Target, a DinB-like domain-containing protein from Bacillales: MKESAIFDLYDVYREYTIELMSSIPEEQSSVIPEGFSNSLHWNFGHILVSQEQSMFNLGLDQSGELPVATLEAFKRGTSPSDWSGTPLTLSEIQVQLQKQKVRIKSTFSGRLGDPAANVFDLGQQRQLKTLGDLFVGSLWHEGLHQGIVDSIIRSLKL

Starting design, a 67-residue minibinder: SSRRSLADYSDEEKGYAFGFAEHHAILNGRPLEELLDENGRVDLAAVDRVLEDNPEEYRAMLRIFAQ

All structures and binding outcomes described here are computed predictions, not laboratory measurements.

## Round 1: positions 27 and 65

Mutating the binder from L to E at position 27, in helix 1, and from F to L at position 65, in helix 3, reduces predicted binding. Neither this variant nor the starting design is placed reliably on the target, so contacts cannot explain the result. The starting design remains the current lead.

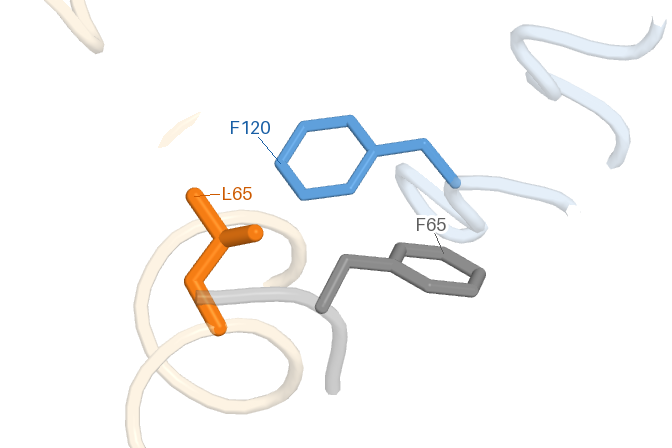
F to L at binder position 65 near target F120, with the old binder overlaid on the new pose, the old side chain gray, the new one orange and the target residue blue. Only one of the repeated predictions is pictured each time, with dashes for its possible hydrogen bonds; the discussion ignores those that don't recur across predictions.

## Round 2: positions 15 and 65

With G to F at position 15, in helix 1, and F to H at position 65, the design is predicted to bind worse. Its placement is again too uncertain to interpret, and both mutations are dropped.

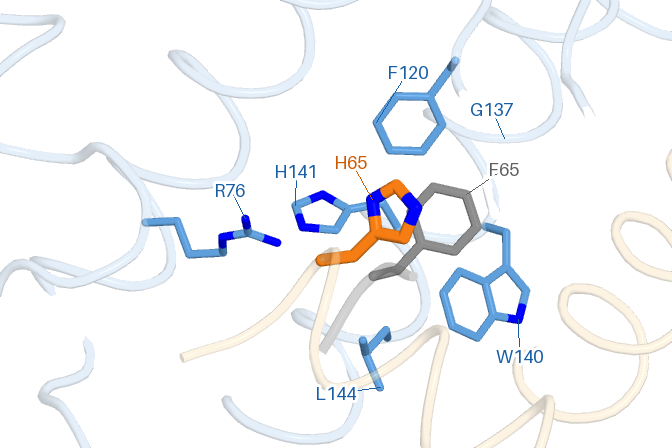
F to H at binder position 65, with target R76, F120, W140 and H141.

## Round 3: positions 11 and 23

Two helix 1 mutations, D to P at position 11 and H to S at position 23, greatly improve predicted binding. A reliable pose now emerges. Binder P11 rests against target F36, and its backbone hydrogen bonds to target S151. Binder S23 sits against target Y13 and W140 and hydrogen bonds to Y13.

Proline offers a nonpolar ring and is often well tolerated at the start of a helix, while serine may fit where histidine is too bulky. Either could be responsible, and both enter the current lead.

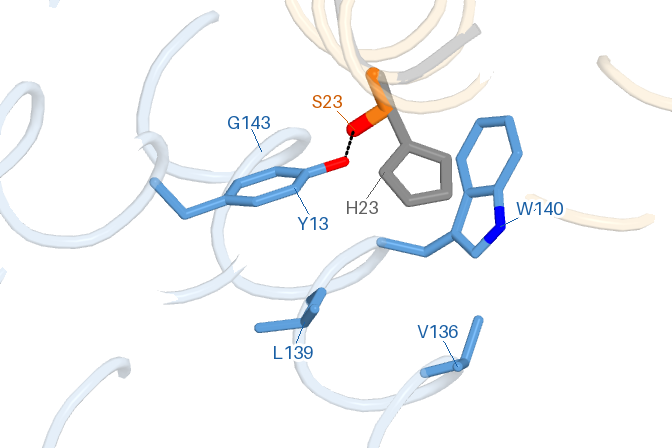
H to S at binder position 23, with target Y13, L139, W140 and G143.

## Round 4: position 23

S to F at position 23 is predicted to be strongly deleterious. The serine's hydrogen bond to target Y13 cannot be made by phenylalanine, and the binder no longer has a dependable pose at all. Since the earlier designs with histidine here also lack one, the space beside target Y13 and W140 is probably too tight for a ring. S23 stays.

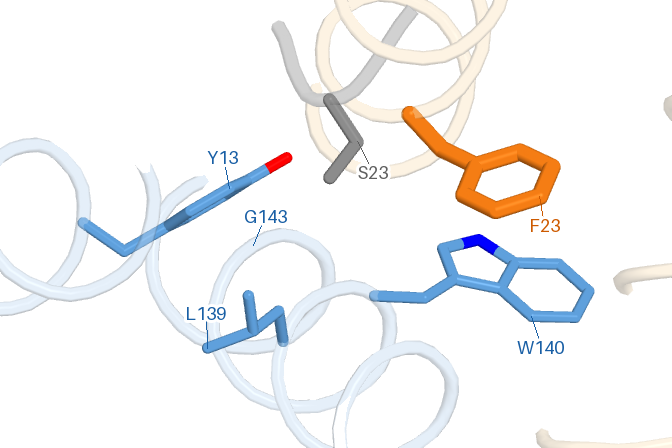
S to F at binder position 23, with target Y13, L139, W140 and G143.

## Round 5: position 27

Changing L to F at position 27 increases predicted affinity. The leucine reaches only target W140, whereas the phenylalanine also meets target M1, L9, Y13, V136 and L139. Its broad ring appears to fill a hydrophobic pocket that leucine leaves partly empty. Binder S23 loses some packing against target Y13 but keeps its hydrogen bond. F27 joins the current lead.

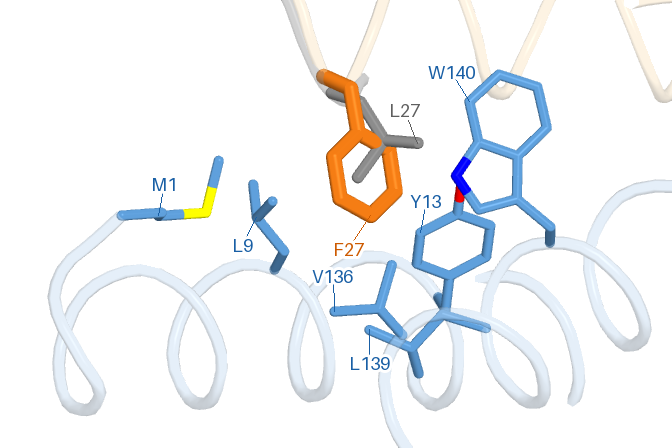
L to F at binder position 27, with target M1, L9, Y13, V136, L139 and W140.

## Round 6: positions 22 and 44

Computed binding goes up with E to R at position 22, in helix 1, and L to D at position 44, in helix 2. Like the glutamate before it, binder R22 lies against target Y16, and it adds a hydrogen bond to target Q146. Arginine's long chain and flat, charged tip suit a place between an aromatic ring and a polar group.

Neither residue at position 44 makes a persistent target contact at this stage, but that does not rule out a contribution. Both mutations are kept.

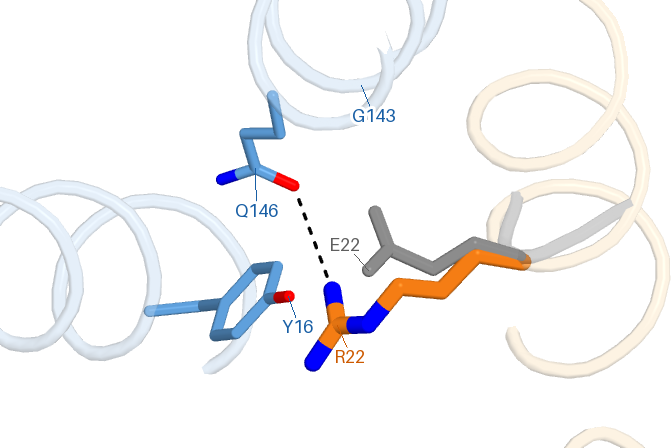
E to R at binder position 22, with target Y16, G143 and Q146.

## Round 7: positions 18 and 26

The variant carrying F to Y at position 18 and I to L at position 26, both in helix 1, is predicted to bind better. Binder F18 contacts only target D150, while Y18 extends across target G147, D150, S151 and R154 and hydrogen bonds to R154. A ring bearing a hydroxyl plausibly suits this polar surface.

Binder L26 touches target L9, V12 and Y13, just as isoleucine does, and binder R22 loses its bond to target Q146. The contacts point toward tyrosine as the source of the gain, though it is not tested alone. Both mutations pass into the current lead.

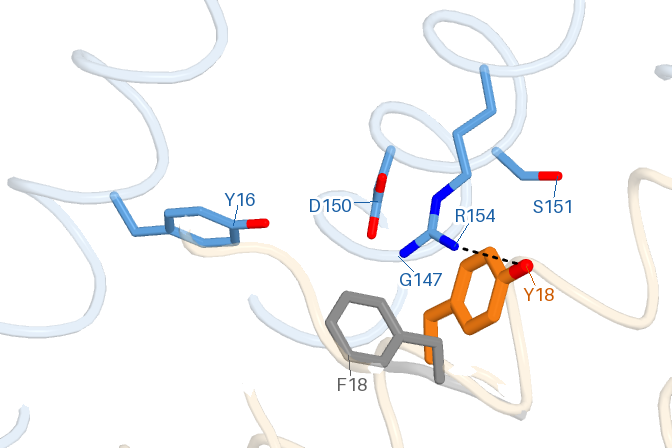
F to Y at binder position 18, with target G147, D150, S151 and R154.

## Round 8: position 66

A to V at position 66, in the binder's C-terminal tail, leaves predicted binding essentially unchanged. Alanine only grazes target L144, whereas valine settles against it, as does the neighboring binder F65. Meanwhile, binder Y18 loses contact with target D150, binder M61 with target W140, and binder R63 with the backbone of target L122. Gains and losses may cancel, and the current lead keeps A66.

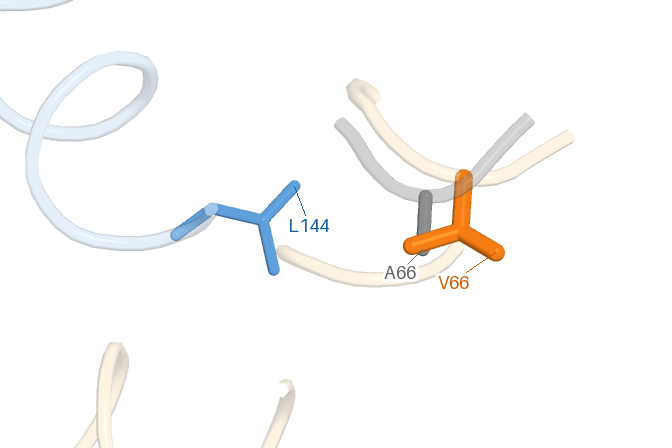
A to V at binder position 66, with target L144.

## Round 9: positions 27 and 57

Combining F to L at position 27 with E to D at position 57, in helix 3, decreases predicted affinity. Binder L27 retains only target W140 from the pocket that phenylalanine fills, and binder Y18 and L26 also lose some contacts. Position 57 has no lasting target contact with either residue. Because this reverses the mutation of round 5, the underfilled pocket is the likely cause. Neither change is retained.

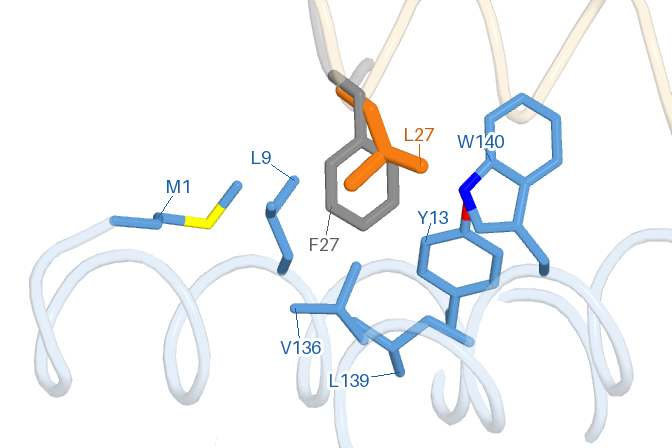
F to L at binder position 27, with target M1, L9, Y13, V136, L139 and W140.

## Round 10: position 12

E to D at position 12, in helix 1, is predicted to be deleterious. Both residues lie against target F36 and hydrogen bond to the backbone and side chain of target S37, so the local contacts do not explain the decline. Farther away, binder Y18 loses its packing against target R154, and binder R63 loses its bond to the target L122 backbone. The shorter side chain may hold S37 only by shifting the binder. E12 stays.

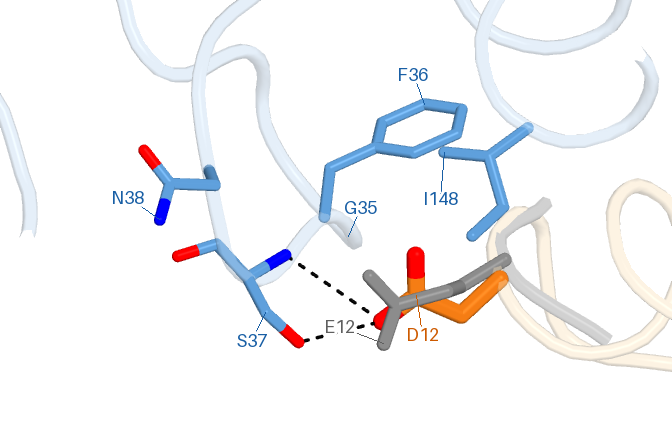
E to D at binder position 12, with target G35, F36 and S37.

## Round 11: positions 23 and 42

Predicted binding is reduced by S to V at position 23 together with V to T at loop position 42. Binder V23 touches target W140 and G143 but has no hydroxyl to bond with target Y13. Nearby, binder R22 trades target Y16 for Q146, and binder L26 loses target L9 and V12.

Binder T42 preserves a backbone hydrogen bond to target R154 and adds a bond to target D150. The trouble may therefore lie with the branched, nonpolar valine at position 23, although the pairing leaves this open. Both mutations are discarded.

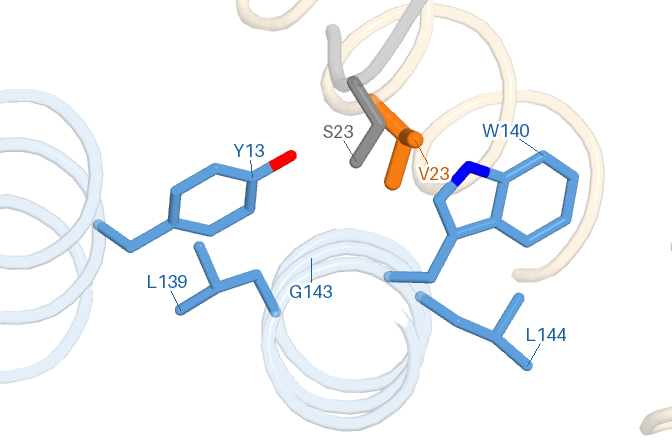
S to V at binder position 23, with target Y13, W140 and G143.

## Round 12: position 15

When G becomes M at position 15, computed binding goes down sharply. The glycine lies just within reach of target L144, G147, I148 and S151. Methionine presses against target F36, I148 and S151, but binder E12 loses both its contact with target F36 and its hydrogen bonds to target S37.

Glycine probably lets helix 1 approach the target closely, with a large side chain acting as a wedge. That would also fit the phenylalanine variant of round 2. The current lead keeps G15.

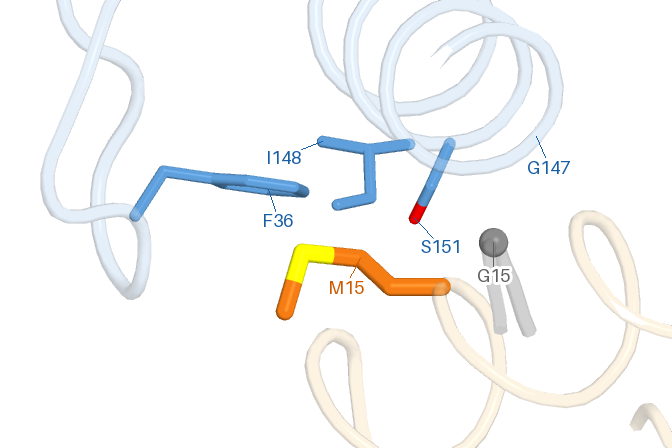
G to M at binder position 15, with target F36, G147, I148 and S151.

## Round 13: position 65

With F to I at position 65, the design is predicted to bind worse. Phenylalanine lies across target G137, W140 and H141, while isoleucine meets target L144 instead. Binder Y18 also loses contacts, and binder V42 loses its backbone bond to target R154.

A flat, nonpolar ring seems to match this patch best. The leucine and histidine variants of the early rounds agree, though their second mutations and uncertain poses make them weak evidence. F65 stays.

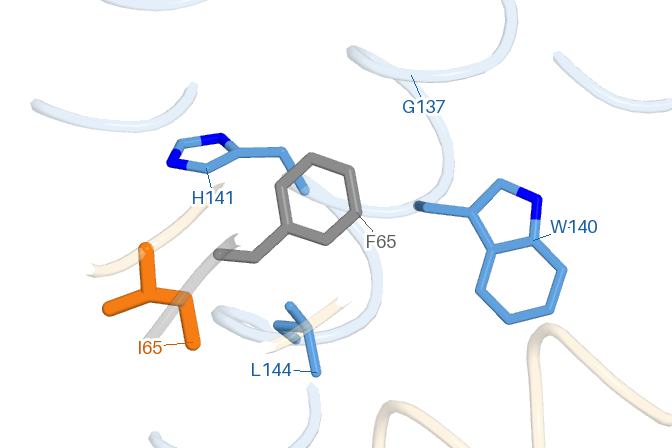
F to I at binder position 65, with target G137, W140, H141 and L144.

## Round 14: positions 12 and 27

Introducing E to T at position 12 and F to T at position 27 lowers predicted affinity. Binder T12 hydrogen bonds to the backbone of target G35 but gives up target F36 and S37. Binder T27, small and polar, touches only target W140 in the hydrophobic pocket. Either loss could account for the result, and the current lead is unchanged.

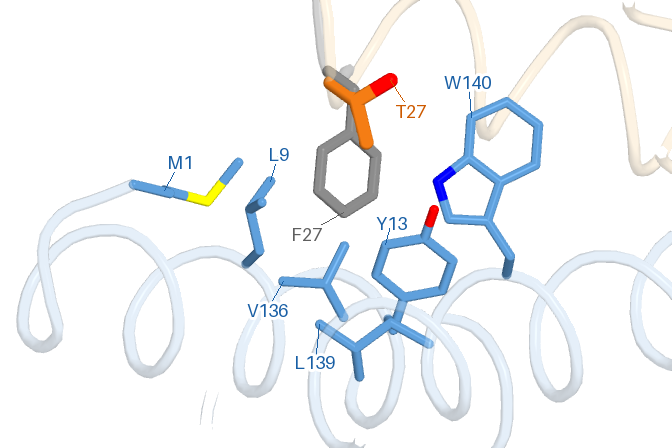
F to T at binder position 27, with target M1, L9, Y13, V136, L139 and W140.

## Round 15: position 20

F to K at position 20, in helix 1, reduces predicted binding. Phenylalanine rests on target W140, whereas lysine lies against target L144. Binder H24 picks up a contact with W140, but binder Y18 loses target G147 and S151 and its hydrogen bond to target R154. A flexible, charged side chain is probably a poor substitute for a ring on this hydrophobic surface. F20 is retained.

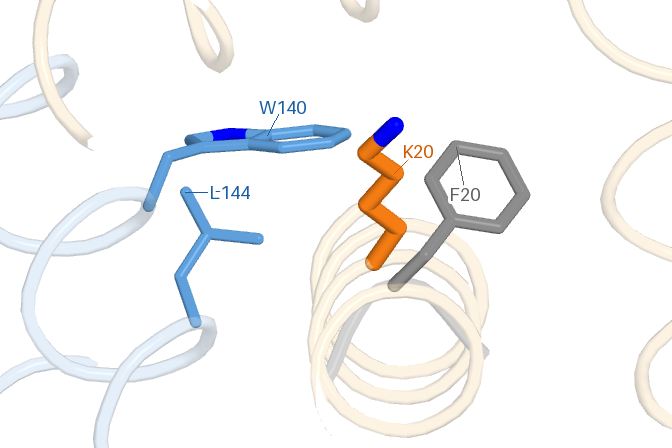
F to K at binder position 20, with target W140 and L144.

## Round 16: positions 22 and 26

R to A at position 22, paired with L to F at position 26, is predicted to be deleterious. Alanine loses the arginine's contact with target Y16 and makes no stable replacement. Binder F26 keeps target V12 and Y13 but exchanges L9 for Y16. Binder L32, R41 and V42 gain contacts while binder Y18 and R63 lose some, suggesting a shifted pose. The effects of the two mutations cannot be separated, and neither is kept.

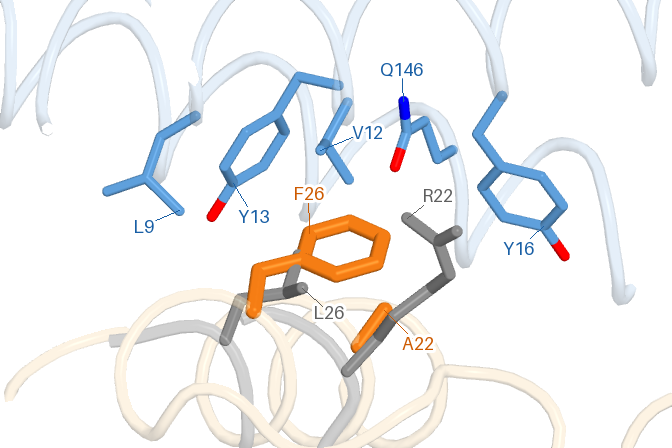
R to A at binder position 22 and L to F at position 26, with target L9, V12, Y13, Y16 and Q146.

## What the predictions favor

The best design overall comes from round 7 and is predicted to bind far better than the start, with a confidently modelled interface. It carries the new residues P11, Y18, R22, S23, L26, F27 and D44.

Final design: SSRRSLADYSPEEKGYAYGFARSHALFNGRPLEELLDENGRVDDAAVDRVLEDNPEEYRAMLRIFAQ

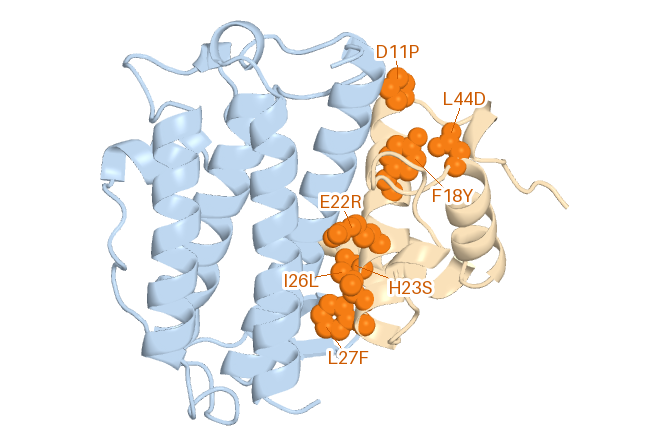
The final complex, with the target pale blue, the binder pale orange and the side chains that differ from the start as orange spheres.

The predictions favor a hydrophobic core around target W140, built from binder F20, F27 and F65, with F27 filling the pocket beside target Y13. Binder L26, Y16 and M61 extend this nonpolar surface. Close to the target helices, small residues are preferred: glycine at binder position 15, and serine at position 23, where it bonds to target Y13.

Around that core, binder P11 and E12 meet target F36, with the glutamate bonding to target S37, and the long binder R22 covers target Y16. Target R154 is held by the binder's Y18 side chain, its V42 backbone and a salt bridge from D44 that is present in the final model.

The predictions argue against adding bulk at binder positions 15 and 23, replacing the phenylalanines at 20, 27 and 65, or shortening the glutamate at 12. They favor a new contact only when the rest of the interface stays in place.